Nanobody recognition of a DUF2283 protein

The target is a DUF2283 domain-containing protein from Actinomycetes, with the sequence: MRTTFDAEVDAAYITLVPETESGRSVRNEVVDIAGGTVVLDFDQSGMLLGLEILGATKLLDGVFLAGAERIDR

The starting nanobody, numbered sequentially along its chain, is: QVQLQESGGGLVQPGGSLRLSCAASGRIPSVLFASWFRQAPGKEREFVAVAVLTTGRVFYADSVQGRFTVSRDDAKNTVYLQMNSLKPEDTAVYYCAISSTSFRRGGYDYWGQGTQVTVSA

All structures and effects on binding described here are computed predictions, not measurements.

The first candidate, T101V in CDR3, is expected to enhance affinity. Threonine only grazes the target's N28 and E52, and valine keeps just the light touch on E52. Elsewhere, the binder's L32 gains target V39, F33 moves from V39 to target E52, and R57 adds a hydrogen bond to the backbone of target A34. The binder's V50 and R104 lose contact with target L54 and Y13, respectively. Replacing a hydroxyl with a methyl may help the loops settle, though valine's own contacts do not explain the gain. The mutation is carried forward.

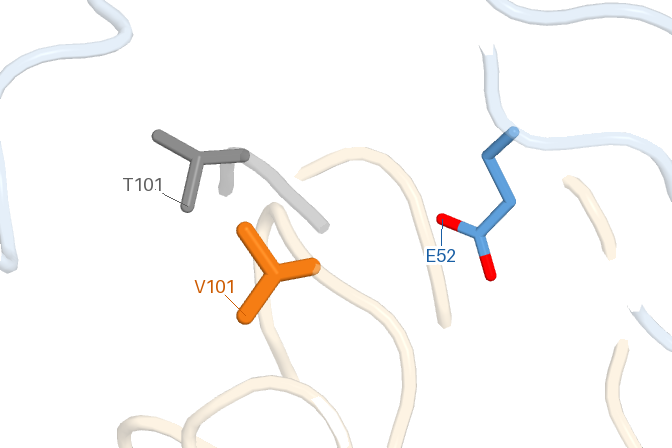
T101V near target E52, with the old binder laid onto the new pose, the old side chain gray, the new one orange and target residues blue. In every panel, a dashed line is a polar contact in that particular model; the discussion ignores those that don't recur across predictions.

T54W, in CDR2, is predicted to be severely damaging. Threonine lies at the edge of the interface, brushing target V30, and with tryptophan no reliable complex emerges. There may be too little room for an indole ring, so the threonine stays.

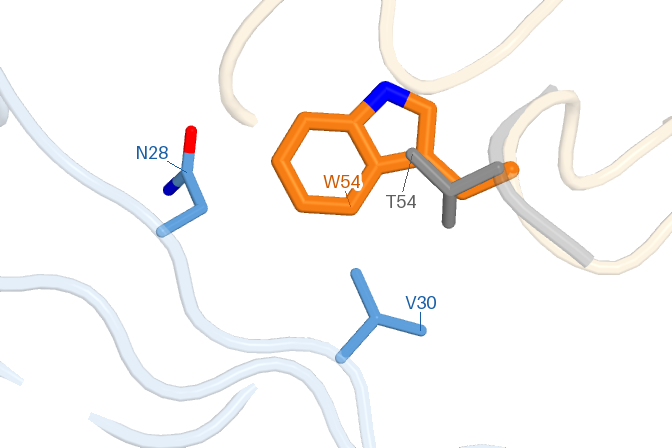
T54W with target N28 and V30.

The CDR1 candidate L32R is expected to be a far weaker binder and is discarded. Leucine rests against the target's N28, V30 and V39, whereas the arginine variant cannot be placed with confidence. A long, charged side chain is plausibly a poor match for this largely nonpolar patch.

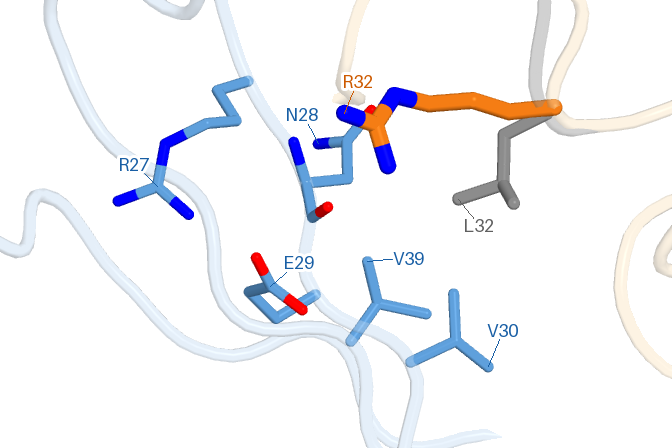
L32R laid onto the earlier design's pose, with target R27, N28, E29, V30 and V39.

R105K, in CDR3, is expected to reduce affinity. Arginine lies against target Y13, while lysine finds no lasting partner. The binder's F33 returns from target E52 to V39, L32 loses V39, and V50 and F103 pick up target L54 and I53. Since the charge is unchanged, the loss may reflect arginine's reach and flat guanidinium group, which suits an aromatic neighbor. Arginine is retained.

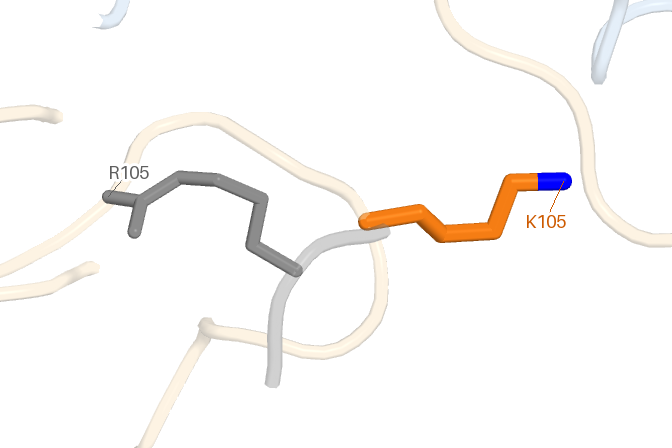
R105K, with the old binder laid onto the new pose and no target residue close enough to be drawn.

For V52Y, in CDR2, the predicted damage is large. Valine makes only glancing contact with the target's V30, T37 and L54, yet tyrosine leaves the binding mode unresolved and is not adopted. A loosely touching residue need not have space around it for a ring.

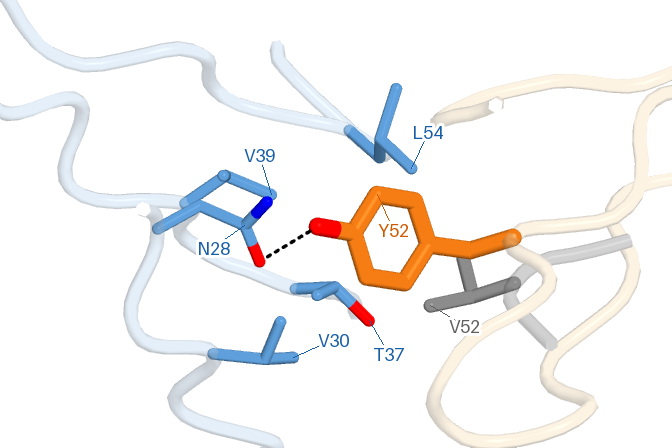
V52Y with target N28, V30, T37, V39 and L54.

F33Y, in CDR1, is predicted to be advantageous. Phenylalanine sits against the target's E52 and L54. Tyrosine preserves that packing and adds a hydrogen bond to E52, the likely source of the gain, since its hydroxyl offers the carboxylate a donor without changing the ring. T101V/F33Y becomes the best design so far.

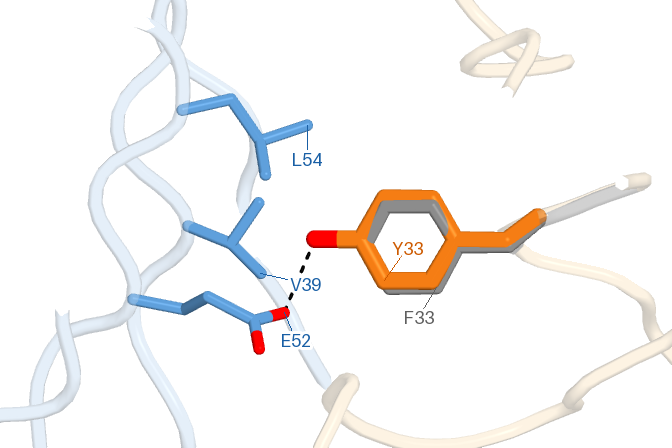
F33Y with target V39, E52 and L54.

In CDR3, F103R is expected to reduce affinity sharply and is set aside. Phenylalanine contacts target V9 with its ring and hydrogen-bonds to target E52 through its backbone. With arginine, the placement of the binder becomes uncertain. Although acidic target residues lie nearby, a positive charge apparently cannot replace the hydrophobic ring.

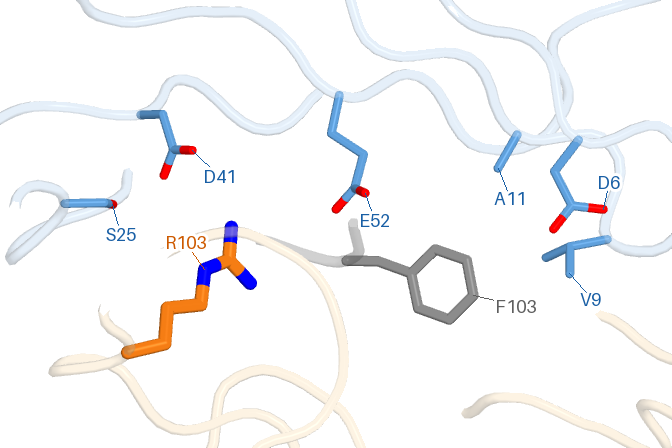
F103R laid onto the earlier design's pose, with target D6, V9, A11, S25, D41 and E52.

F103Y is expected to be a weaker binder than the best design so far. The backbone hydrogen bond to target E52 survives, but the contact with target V9 disappears. Unlike the hydroxyl at binder position 33, this one gains no hydrogen bond, so it may disturb nonpolar packing without compensation. Phenylalanine remains.

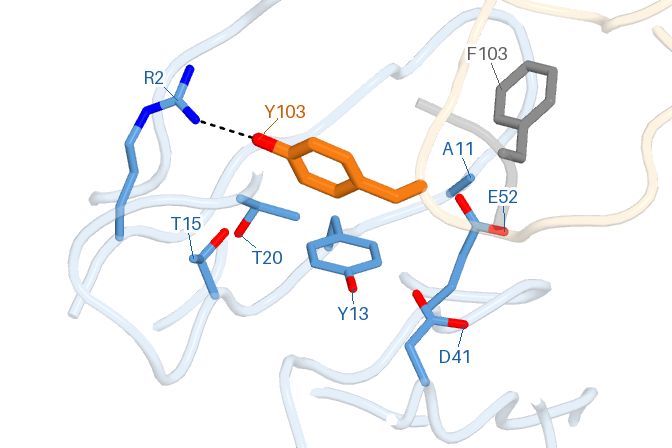
F103Y with target R2, A11, Y13, T15, T20, D41 and E52.

F103W is predicted to be highly damaging. Tryptophan keeps the contact with target V9 and extends to A11 and L54, but the backbone hydrogen bond to target E52 is lost. The binder's Y33 also loses target L54, and framework residue F47 loses its packing and backbone hydrogen bond with target E8. The larger ring seems to win its contacts by displacing its neighbors, and it is not kept.

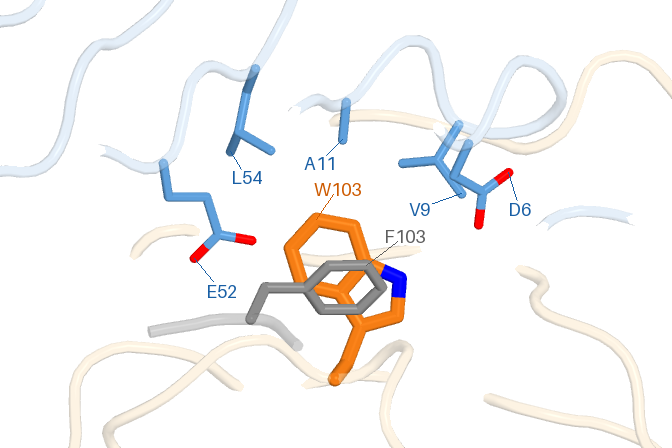
F103W with target D6, V9, A11, E52 and L54.

Back in CDR1, L32F is expected to weaken binding greatly. In the best design so far, leucine lies against target N28, and phenylalanine yields no dependable model of the complex. Hydrophobicity alone appears insufficient here, perhaps because a rigid ring cannot follow the surface as a branched chain does. Leucine stays.

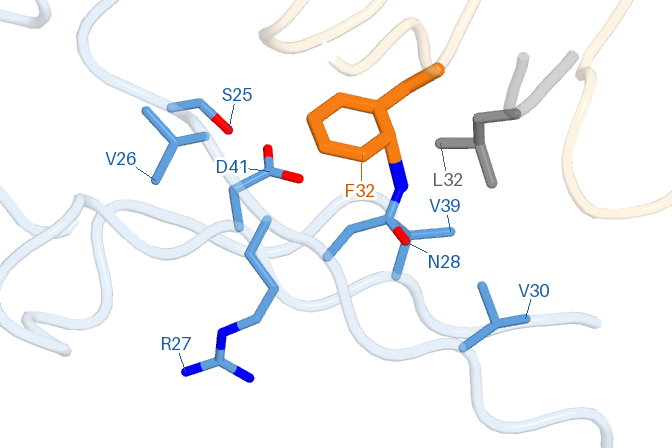
L32F with target S25, V26, R27, N28, V30, V39 and D41.

The CDR2 mutation T54A is predicted to be tolerated, with essentially no change in affinity. Alanine settles against target V30, which threonine only skims, while the binder's F103 gains target A11 and R104 gains target Y13. Together with T54W, this suggests that the position needs a small side chain but not a hydroxyl. With no clear benefit, alanine is not carried forward.

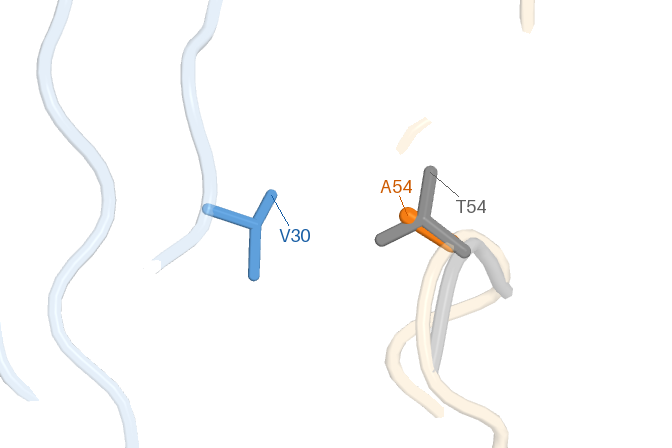
T54A with target V30.

Next door, T55K is expected to be a much weaker binder and is dropped. Threonine sits against target D32, and the lysine variant has no well-defined position on the target. A salt bridge might seem available, but the binder's R57 already pairs with D32, and a long lysine may crowd that arrangement.

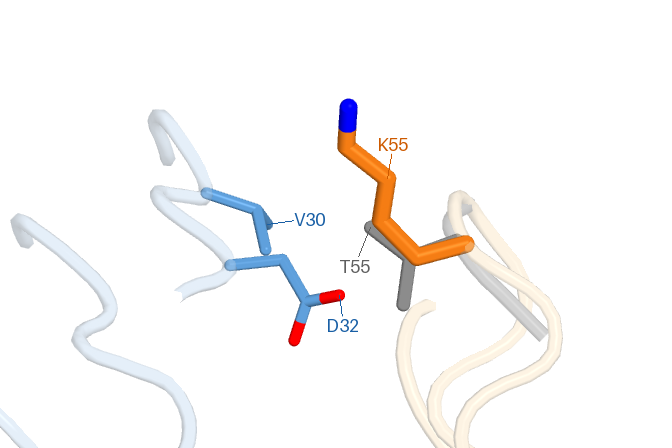
T55K laid onto the earlier design's pose, with target V30 and D32.

A large loss of affinity is predicted for R57S, also in CDR2. Arginine forms a salt bridge with target D32, lies against G36, and hydrogen-bonds to the target backbone at I33, A34 and G36. Serine has neither the charge nor the reach for this network, which probably explains why no convincing complex is found. Arginine stays in place.

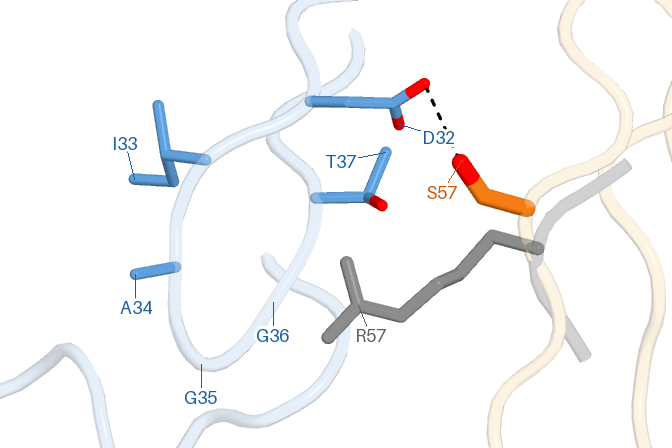
R57S with target D32, I33, A34, G35, G36 and T37.

The CDR1 mutation L32A is predicted to be very damaging and is not retained. Alanine lacks the length that brings leucine against target N28, and the modelled binding mode is no longer trustworthy. With arginine and phenylalanine also disfavored, the site appears to select for leucine's particular size and shape.

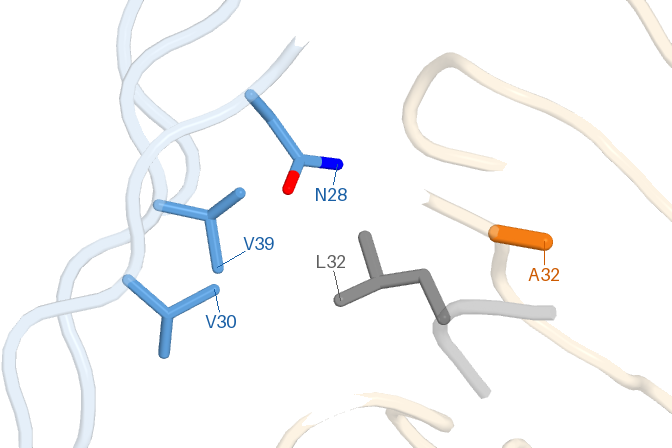
L32A with target N28, V30 and V39.

S102T, in CDR3, is expected to enhance affinity. Serine contacts target Y13, whereas threonine packs against the target's A11 and E52 and hydrogen-bonds to E52 through both side chain and backbone. The binder's R104 gains target D6 and R105 gains target E52, although F103 loses target V9. The added methyl may fill space near A11 and orient the hydroxyl toward the glutamate. This mutation joins T101V/F33Y in the best design so far.

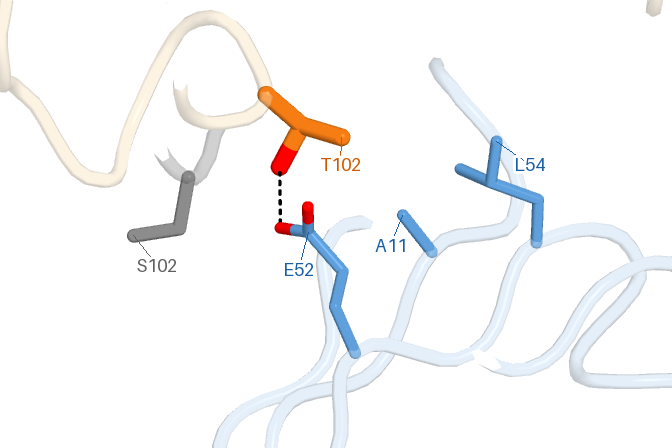
S102T, with the old binder laid onto the new pose, and target A11, E52 and L54.

The CDR2 candidate T55Q is expected to bind far more weakly and is set aside. Threonine now nestles against the target's V30 and D32, while glutamine gives no credible bound arrangement. Because glutamine is neutral, the problem it shares with lysine is more likely length or the loss of threonine's branched shape than charge.

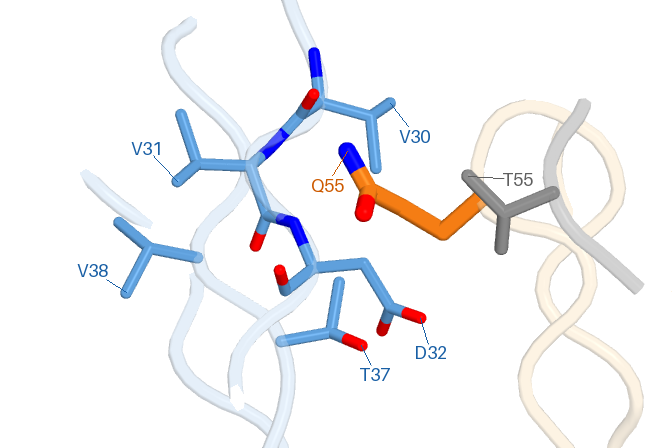
T55Q laid onto the earlier design's pose, with target V30, V31, D32, T37 and V38.

The best design overall is F33Y/T101V/S102T, which has a confidently modelled interface and is expected to be a far stronger binder than the starting nanobody. Its sequence is: QVQLQESGGGLVQPGGSLRLSCAASGRIPSVLYASWFRQAPGKEREFVAVAVLTTGRVFYADSVQGRFTVSRDDAKNTVYLQMNSLKPEDTAVYYCAISSVTFRRGGYDYWGQGTQVTVSA

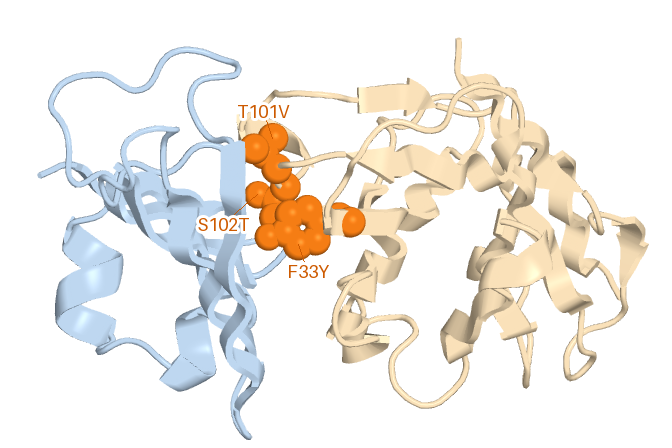
The whole final complex, with the target pale blue, the binder pale orange and the side chains that differ from the start as orange spheres.

On this target, the predictions favor a binder that satisfies the acidic residues while fitting closely against the neighboring nonpolar surface. Target E52 is a focus, receiving hydrogen bonds from the binder's Y33 and T102 and a salt bridge from R105, which also rests on target Y13 and is preferred to lysine. At a second site, the binder needs arginine at 57 to pair with target D32 and the backbone that follows it. The binder's R104 forms salt bridges with target D6 and E8, and its F47 and F59 cover target E8 and V9 and target G36, T37 and L54, respectively, though these binder positions were not varied.

Elsewhere in the binder, the predictions favor leucine at 32, against target V39, valine at 52 and 101, a small residue at 54 and compact threonine at 55. Phenylalanine is preferred at 103, although it has no steady target contact in the final model. They disfavor bulky rings at 32, 52 and 54, long side chains at 55, arginine at 32 or 103, enlargement of the ring at 103, and truncation of L32 or R57. The favored mutations are small ones that preserve the fit, at best adding a hydrogen bond where the target has a partner waiting.